# Redesigning a minibinder against C11orf68

The target was human UPF0696 protein C11orf68.

Target sequence: EDGFTAEHLAAEAMAADMDPWLVFDARTTPATELDAWLAKYPPSQVTRYGDPGSPNSEPVGWIAVYGQGYSPNSGDVQGLQAAWEALQTSGRPITPGTLRQLAITHHVLSGKWLMHLAPGFKLDHAWAGIARAVVEGQLQVAKVSPRAKEGGRQVICVYTDDFTDRLGVLEADSAIRAAGIKCLLTYKPDVYTYLGIYRANRWHLCPTLYESRFQLGGSARGSRVLDRANNVELT

Starting binder sequence: SETIEVTVTEETSPEEVAEEIVKALEEGAEKVRLTAYGREAIERAMEAILIVAKRLGYRITVTIEKEDGKTIYTISLEKE

Folding the sequences together gives this model.
Amino acid sequence: EDGFTAEHLAAEAMAADMDPWLVFDARTTPATELDAWLAKYPPSQVTRYGDPGSPNSEPVGWIAVYGQGYSPNSGDVQGLQAAWEALQTSGRPITPGTLRQLAITHHVLSGKWLMHLAPGFKLDHAWAGIARAVVEGQLQVAKVSPRAKEGGRQVICVYTDDFTDRLGVLEADSAIRAAGIKCLLTYKPDVYTYLGIYRANRWHLCPTLYESRFQLGGSARGSRVLDRANNVELT
Amino acid sequence: SETIEVTVTEETSPEEVAEEIVKALEEGAEKVRLTAYGREAIERAMEAILIVAKRLGYRITVTIEKEDGKTIYTISLEKE
């Protein structure tokens, strides 16, 4: 994608982050209320700006479920961004290892599995499965975009707390698959998001660390997870 | 049976372990198991595995398991 398109997508993502979110917070809400909440706010019907006929009358940036163990900690994002700017003018090489070290130094270690689905039953069903997994404790935090663009796909993000913990990332993939999800998943550390580094970037960095592909009957884990940059399959 | 067992610690050289693994795989080992306890050892073991992958030049499969608080990496080759 060209840089104009990437800048537009980044601006829309920032606006969504700043608008109100619809949140089911298991830390303060009994699990028995989840199914009613899911029925009231299916992501295929919750509109970005509160369209007539939708269950929301106000803009919604994201729909989210927080698990019992959720502890909001984005790390030192401001320090990360400042160090990133200094690094760019330093003449030092910018590599995936550079980004990993910045994330570790500033404690910005979260990342997410992503899936993109068209609005409709498959999206709502996938989200419901993920939300239940979060409330039941197999996953910690997830969010899904509301319906915003005509004919556009929506995204479900399933967070993990440390992208350097490969076993934890694989365990989250397994929990997603146990919820019945069969589509392609891609994994992106939040450090790339906070620095505005997308697929088309001038450093040729790849923000996607892993791809997960569903594999029935061929693997004990139910998926093939590929570290494409290092050409290693993780199982 | 060609399974090579390696215990990785915080003092382990990933480069030396990677060299041993590549040699073992080239000599016919079918599996290599690396066992690591603690964050530093776990990272050193994976670092060694990534060095192996780079040297071999083809895709390898790594199984990651946890047993009794230890992380076990298993490298297997599937030949057809």

All structures and binding effects here were computed rather than measured, and they may be mistaken.

## Round 1: M46L, L50I, Y73I

The binder variant M46L/L50I/Y73I was predicted to be strongly affinity-lowering. In the starting design, M46 and L50 on the binder's second helix rested against target R166 and N230, respectively, while Y73 on the fourth strand had no consistent contact. The variant could not be placed reliably on the target, so there were no trustworthy new contacts to explain the drop. The starting design remained the incumbent.

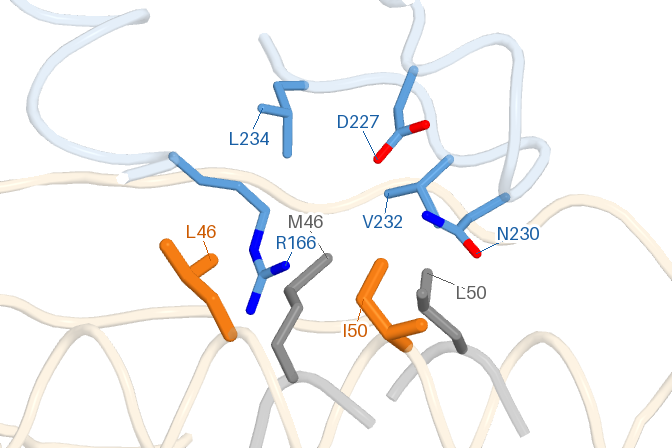
Binder L50I and M46L with target R166, D227, N230, V232 and L234, showing old side chains in gray, new ones in orange and target residues in blue. These views use one predicted model apiece and draw its polar contacts as dashes; the description keeps to bonds found in a majority of the models.

## Round 2: I42L, M46L, L50V

With I42L, M46L and L50V on the binder, predicted affinity fell far below the incumbent's. All three sat in helix 2, where I42 had made no lasting target contact, and again no dependable binding mode emerged. The substitution shared with round 1 was M46L. Leucine is shorter and more branched than methionine and may have fitted less well beside target R166, though it was never tested alone. Nothing was kept.

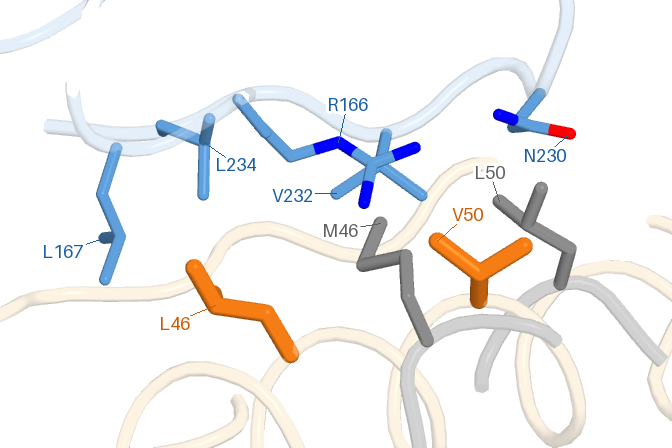
Binder L50V and M46L with target R166, L167, N230, V232 and L234.

## Round 3: M46L, L50I, I64L

With M46L, L50I and I64L in place, the target was predicted to be engaged far worse than by the incumbent. Binder L46 lay against target L167 instead of R166, while I50 touched both R166 and N230. On the binder's third strand, L64 kept the backbone hydrogen bond to target T235, but its packing partner changed from L234 to R221.

Trading a hydrophobic neighbor for a charged one plausibly hurt, although the shifted helix contacts could also have contributed. The substitutions were dropped.

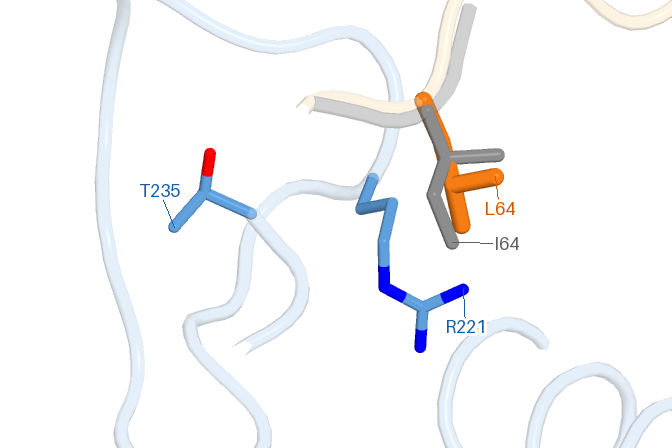
Binder I64L with target R221 and T235, the old binder superimposed on the new pose.

## Round 4: M46W, L50I, V52A, R59K, E78K

Basically, M46W, L50I, V52A, R59K and E78K together pushed predicted binding upward. Where methionine had touched only target R166, binder W46 also reached D227, V232 and L234. A broad indole ring can cover both an arginine side chain and aliphatic neighbors, making it a likely, though unproven, contributor. Binder I50 stayed on target N230, and position 52 remained out of contact. In the binder's loops, K59 gave up arginine's contacts with target L226 and N231, while K78 gained a salt bridge to target E233.

The pose also shifted. Binder R39 and E43 settled against target I104 and R100, respectively, bringing R39 near the like charge of R100. Binder I60 lost its packing on target V232, and I60 and I64 lost their backbone hydrogen bonds to the target. All five substitutions entered the new incumbent.

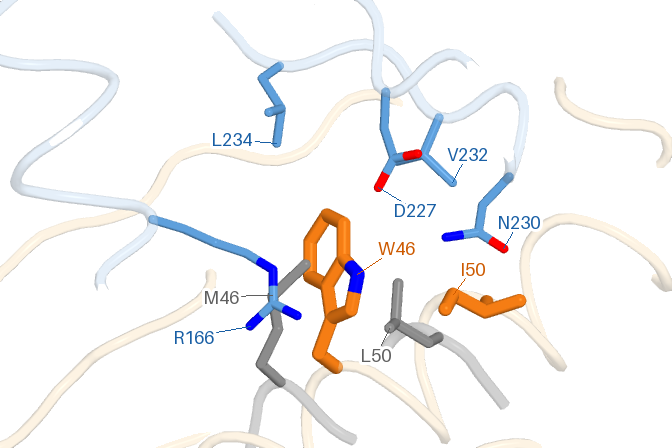
Binder M46W and L50I with target R166, D227, N230, V232 and L234.

## Round 5: E43Q, I50T, T61R, I64F

Carrying E43Q, I50T, T61R and I64F, the modelled complex appeared much less stable than the incumbent's. In helix 2, binder E43 had formed salt bridges with target R100 and R166. Neutral Q43 only leaned on R100, although binder E40 picked up a bridge to that arginine. On strand 3, T61 had lain against target E233 and T235, whereas R61 merely grazed T235, and neighboring V62 and T63 lost hydrogen bonds to the target.

Binder T50 and F64 kept their predecessors' partners. The lost charge pairing and loosened strand were therefore the likelier causes, and the incumbent stayed.

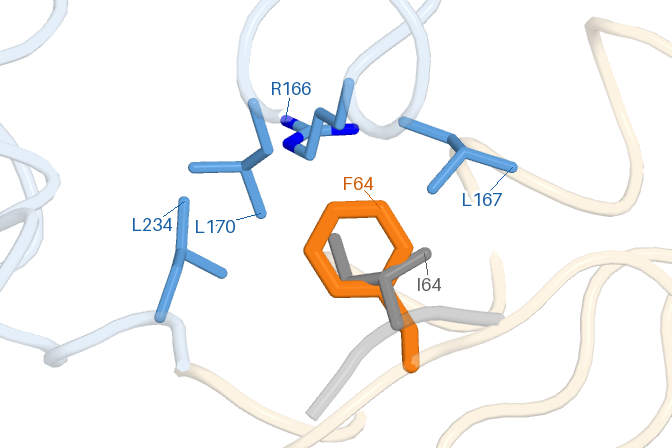
Binder I64F with target R166, L167, L170 and L234.

## Round 6: K59R, T61V, K78E

Bottom line on K59R, T61V and K78E: predicted binding was essentially unaffected. Binder R59 recovered its packing against target L226 and N231 and its hydrogen bond to N231, but sat near the positive R224 and R228. Binder E78 bridged to target R224 and now faced the like charge of E233, lysine's former partner. V61 touched target E233 and T235 more lightly than threonine had, and binder E43 and W46 lost some packing. Gains and costs seemed to cancel, and the incumbent was retained.

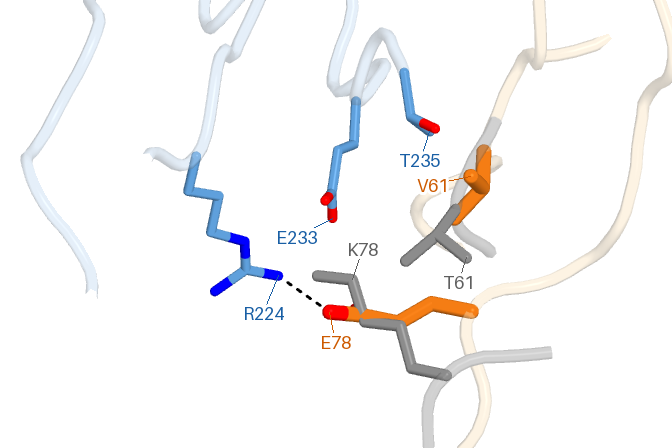
Binder K78E and T61V with target R224, E233 and T235.

## Round 7: E20R, Y58H, K59R, T61V, K66R

The variant E20R/Y58H/K59R/T61V/K66R was predicted to be affinity-enhancing. On strand 3, binder K66 had only brushed target L167, whereas R66 lay against it and formed a salt bridge with D165. Arginine's reach and broad charged tip probably suited this pairing of a hydrophobic residue and an acid. In the loop before that strand, H58 kept tyrosine's contact with target N231 and added a hydrogen bond to its backbone.

Binder V61 kept threonine's partners, and neither R20 in helix 1 nor R59 engaged the target consistently. The credit could not be assigned to any one substitution, and all five were carried forward.

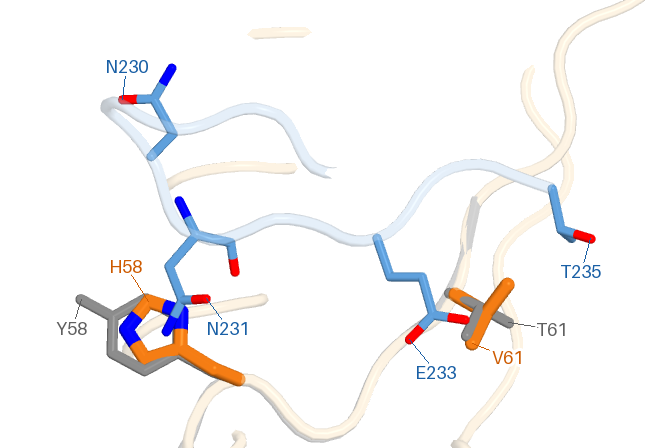
Binder T61V and Y58H with target N230, N231, E233 and T235.

## Round 8: W46N, I60H, T63Q, R66D

With W46N, I60H, T63Q and R66D on the binder, computed affinity decreased sharply relative to the incumbent. No reliable pose was found, leaving only the old contacts to reason from. A small, polar asparagine was unlikely to replace W46 across target R166, D227, V232 and L234, and D66 would have put an acid beside target D165. Binder I60 and T63 had made only glancing contacts. The set was discarded.

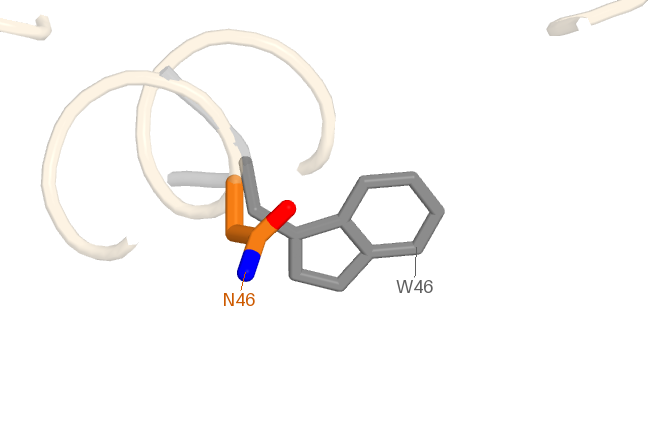
Binder W46N, the old binder superimposed on the new pose, with no target residue near enough to draw.

## Round 9: W46I, V62W

With W46I and V62W in place, predicted engagement of the target was far poorer than the incumbent's. Binder V62 had formed backbone hydrogen bonds with target E233 and T235 while resting against L234. A bulky tryptophan there may have obstructed the strand pairing, while isoleucine at 46 removed the broad ring. The variant's placement was too uncertain to separate these explanations, and neither substitution was kept.

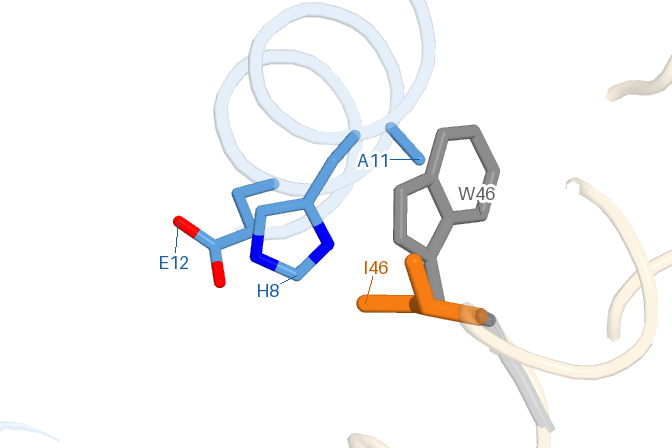
Binder W46I with target H8, A11 and E12, the old binder superimposed on the new pose.

## Round 10: E2K, E26K, I50T, T63V, K78E

Basically, E2K, E26K, I50T, T63V and K78E moved expected binding upward. Binder V63 sat against target T235, which threonine had only skimmed. E78 exchanged lysine's salt bridge to target E233 for one to R224, despite remaining near the acidic E233. Binder T50 stayed on target N230, and K2 in strand 1 and K26 in helix 1 made no persistent contact.

Elsewhere, binder E43 gained packing on target T164 and R59 on L226, though R59 also approached the positive R224. Binder R39 was no longer close to target R100, and W46 lost target D227 and V232. K78E had been part of a tie in round 6, so the benefit may have depended on the combination. This variant became the incumbent.

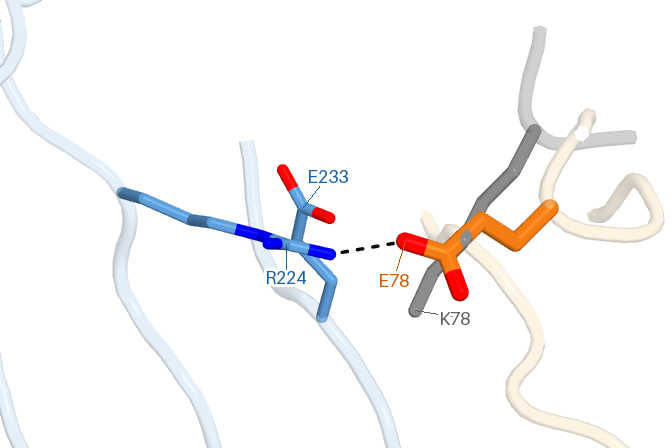
Binder K78E with target R224 and E233.

## Round 11: H58Y, V61I, V63T

Carrying H58Y, V61I and V63T, the predicted complex appeared about as stable as the incumbent's. Binder Y58 grazed target N231 as histidine had, and I61 made firmer contact with target E233. T63 replaced packing on target T235 with a hydrogen bond, while binder I64 lost contact with target L234. These positions seemed tolerant of conservative changes, but the incumbent stayed.

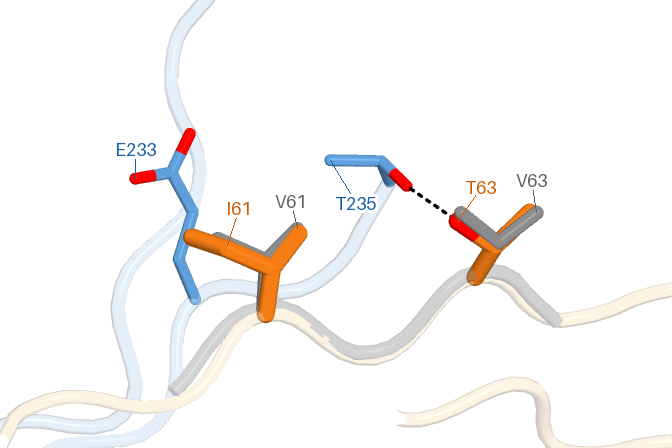
Binder V61I and V63T with target E233 and T235.

## Round 12: H58L

Bottom line on H58L: computed binding was about the same. Leucine, like histidine, only brushed target N231. Binder E47 gained a salt bridge to target R100 and K54 gained hydrogen bonds to target A229 and N230, while R39 lost its packing on target I104. As a lone substitution, this suggested that histidine was not essential at 58. It was not adopted.

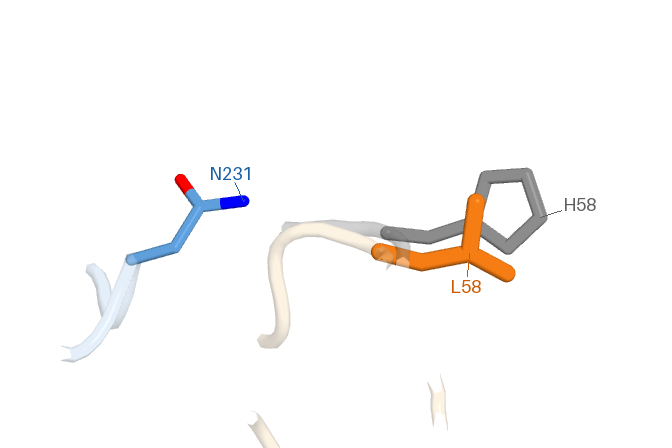
Binder H58L with target N231.

## Round 13: T50I, T71M

The variant T50I/T71M was predicted to be affinity-preserving. Binder position 50 met target N230 with either side chain, and position 71 on strand 4 stayed out of steady contact. Binder E47 gained a salt bridge to target R100, and I64 lost contact with target R166. The tie suggested that I50T had driven neither the loss in round 5 nor the gain in round 10. The incumbent was unchanged.

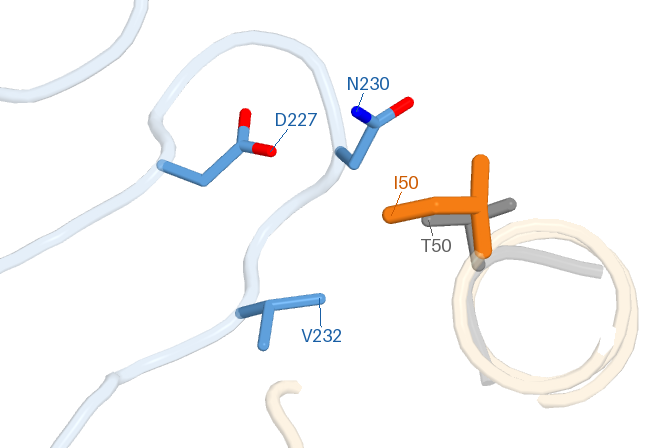
Binder T50I with target D227, N230 and V232.

## Round 14: I60N, R66W

With I60N and R66W on the binder, predicted affinity dropped far below the incumbent's. Binder I60 had rested on target V232 and hydrogen-bonded to the backbone of E233, while R66 had held target D165 and L167. Asparagine offered little hydrophobic surface and tryptophan could not form a salt bridge, so both ends of the strand's contact were plausibly weakened. No reliable pose was available to confirm this, and both were dropped.

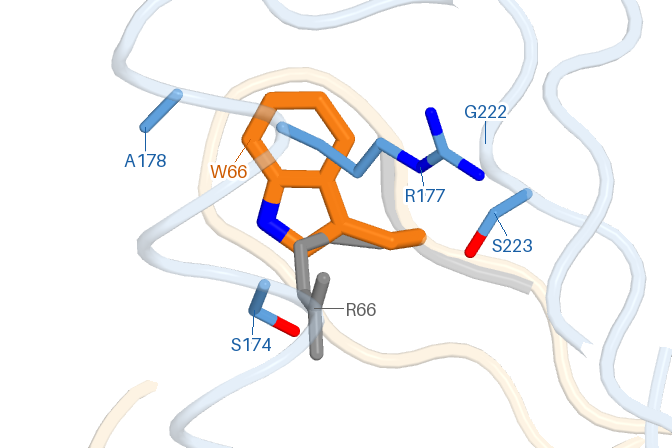
Binder R66W with target S174, R177, A178, G222 and S223, the old binder superimposed on the new pose.

## The final design and what the target favored

The best design was the one from round 10, predicted to bind far better than the start and with a confidently modelled interface. It carried E2K, E20R, E26K, M46W, L50T, V52A, Y58H, T61V, T63V and K66R, with R59 and E78 back at their starting identities.

Final binder sequence: SKTIEVTVTEETSPEEVAERIVKALKEGAEKVRLTAYGREAIERAWEAITIAAKRLGHRIVVVIEREDGKTIYTISLEKE

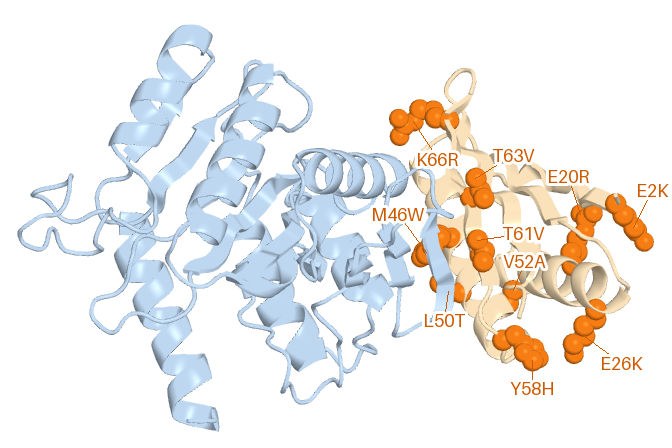
The whole final complex, with the target in pale blue, the binder in pale orange and side chains that differ from the start as orange spheres.

The predictions favored a binder strand paired with target E233 and T235 through the backbones of I60, V62 and I64. These β-branched hydrophobic residues also covered target V232, L234 and L167, with arginine at 66 reaching target D165. On helix 2, the favored features were tryptophan at 46 against target R166 and L234, an acid at 43 for target R100 and R166, and arginine at 39 for target D162. Binder Y73 added a hydrogen bond to target R166.

Binder positions 50, 58, 59, 61, 63 and 78 each accepted more than one side chain. The predictions argued against leucine, isoleucine or asparagine at 46, neutralizing 43, polar residues at 60, bulky ones at 61 or 62, replacing I64 or Y73, and removing the positive charge at 66. Each of those was tried only in combination, so they were best read as cautions rather than individually established rules.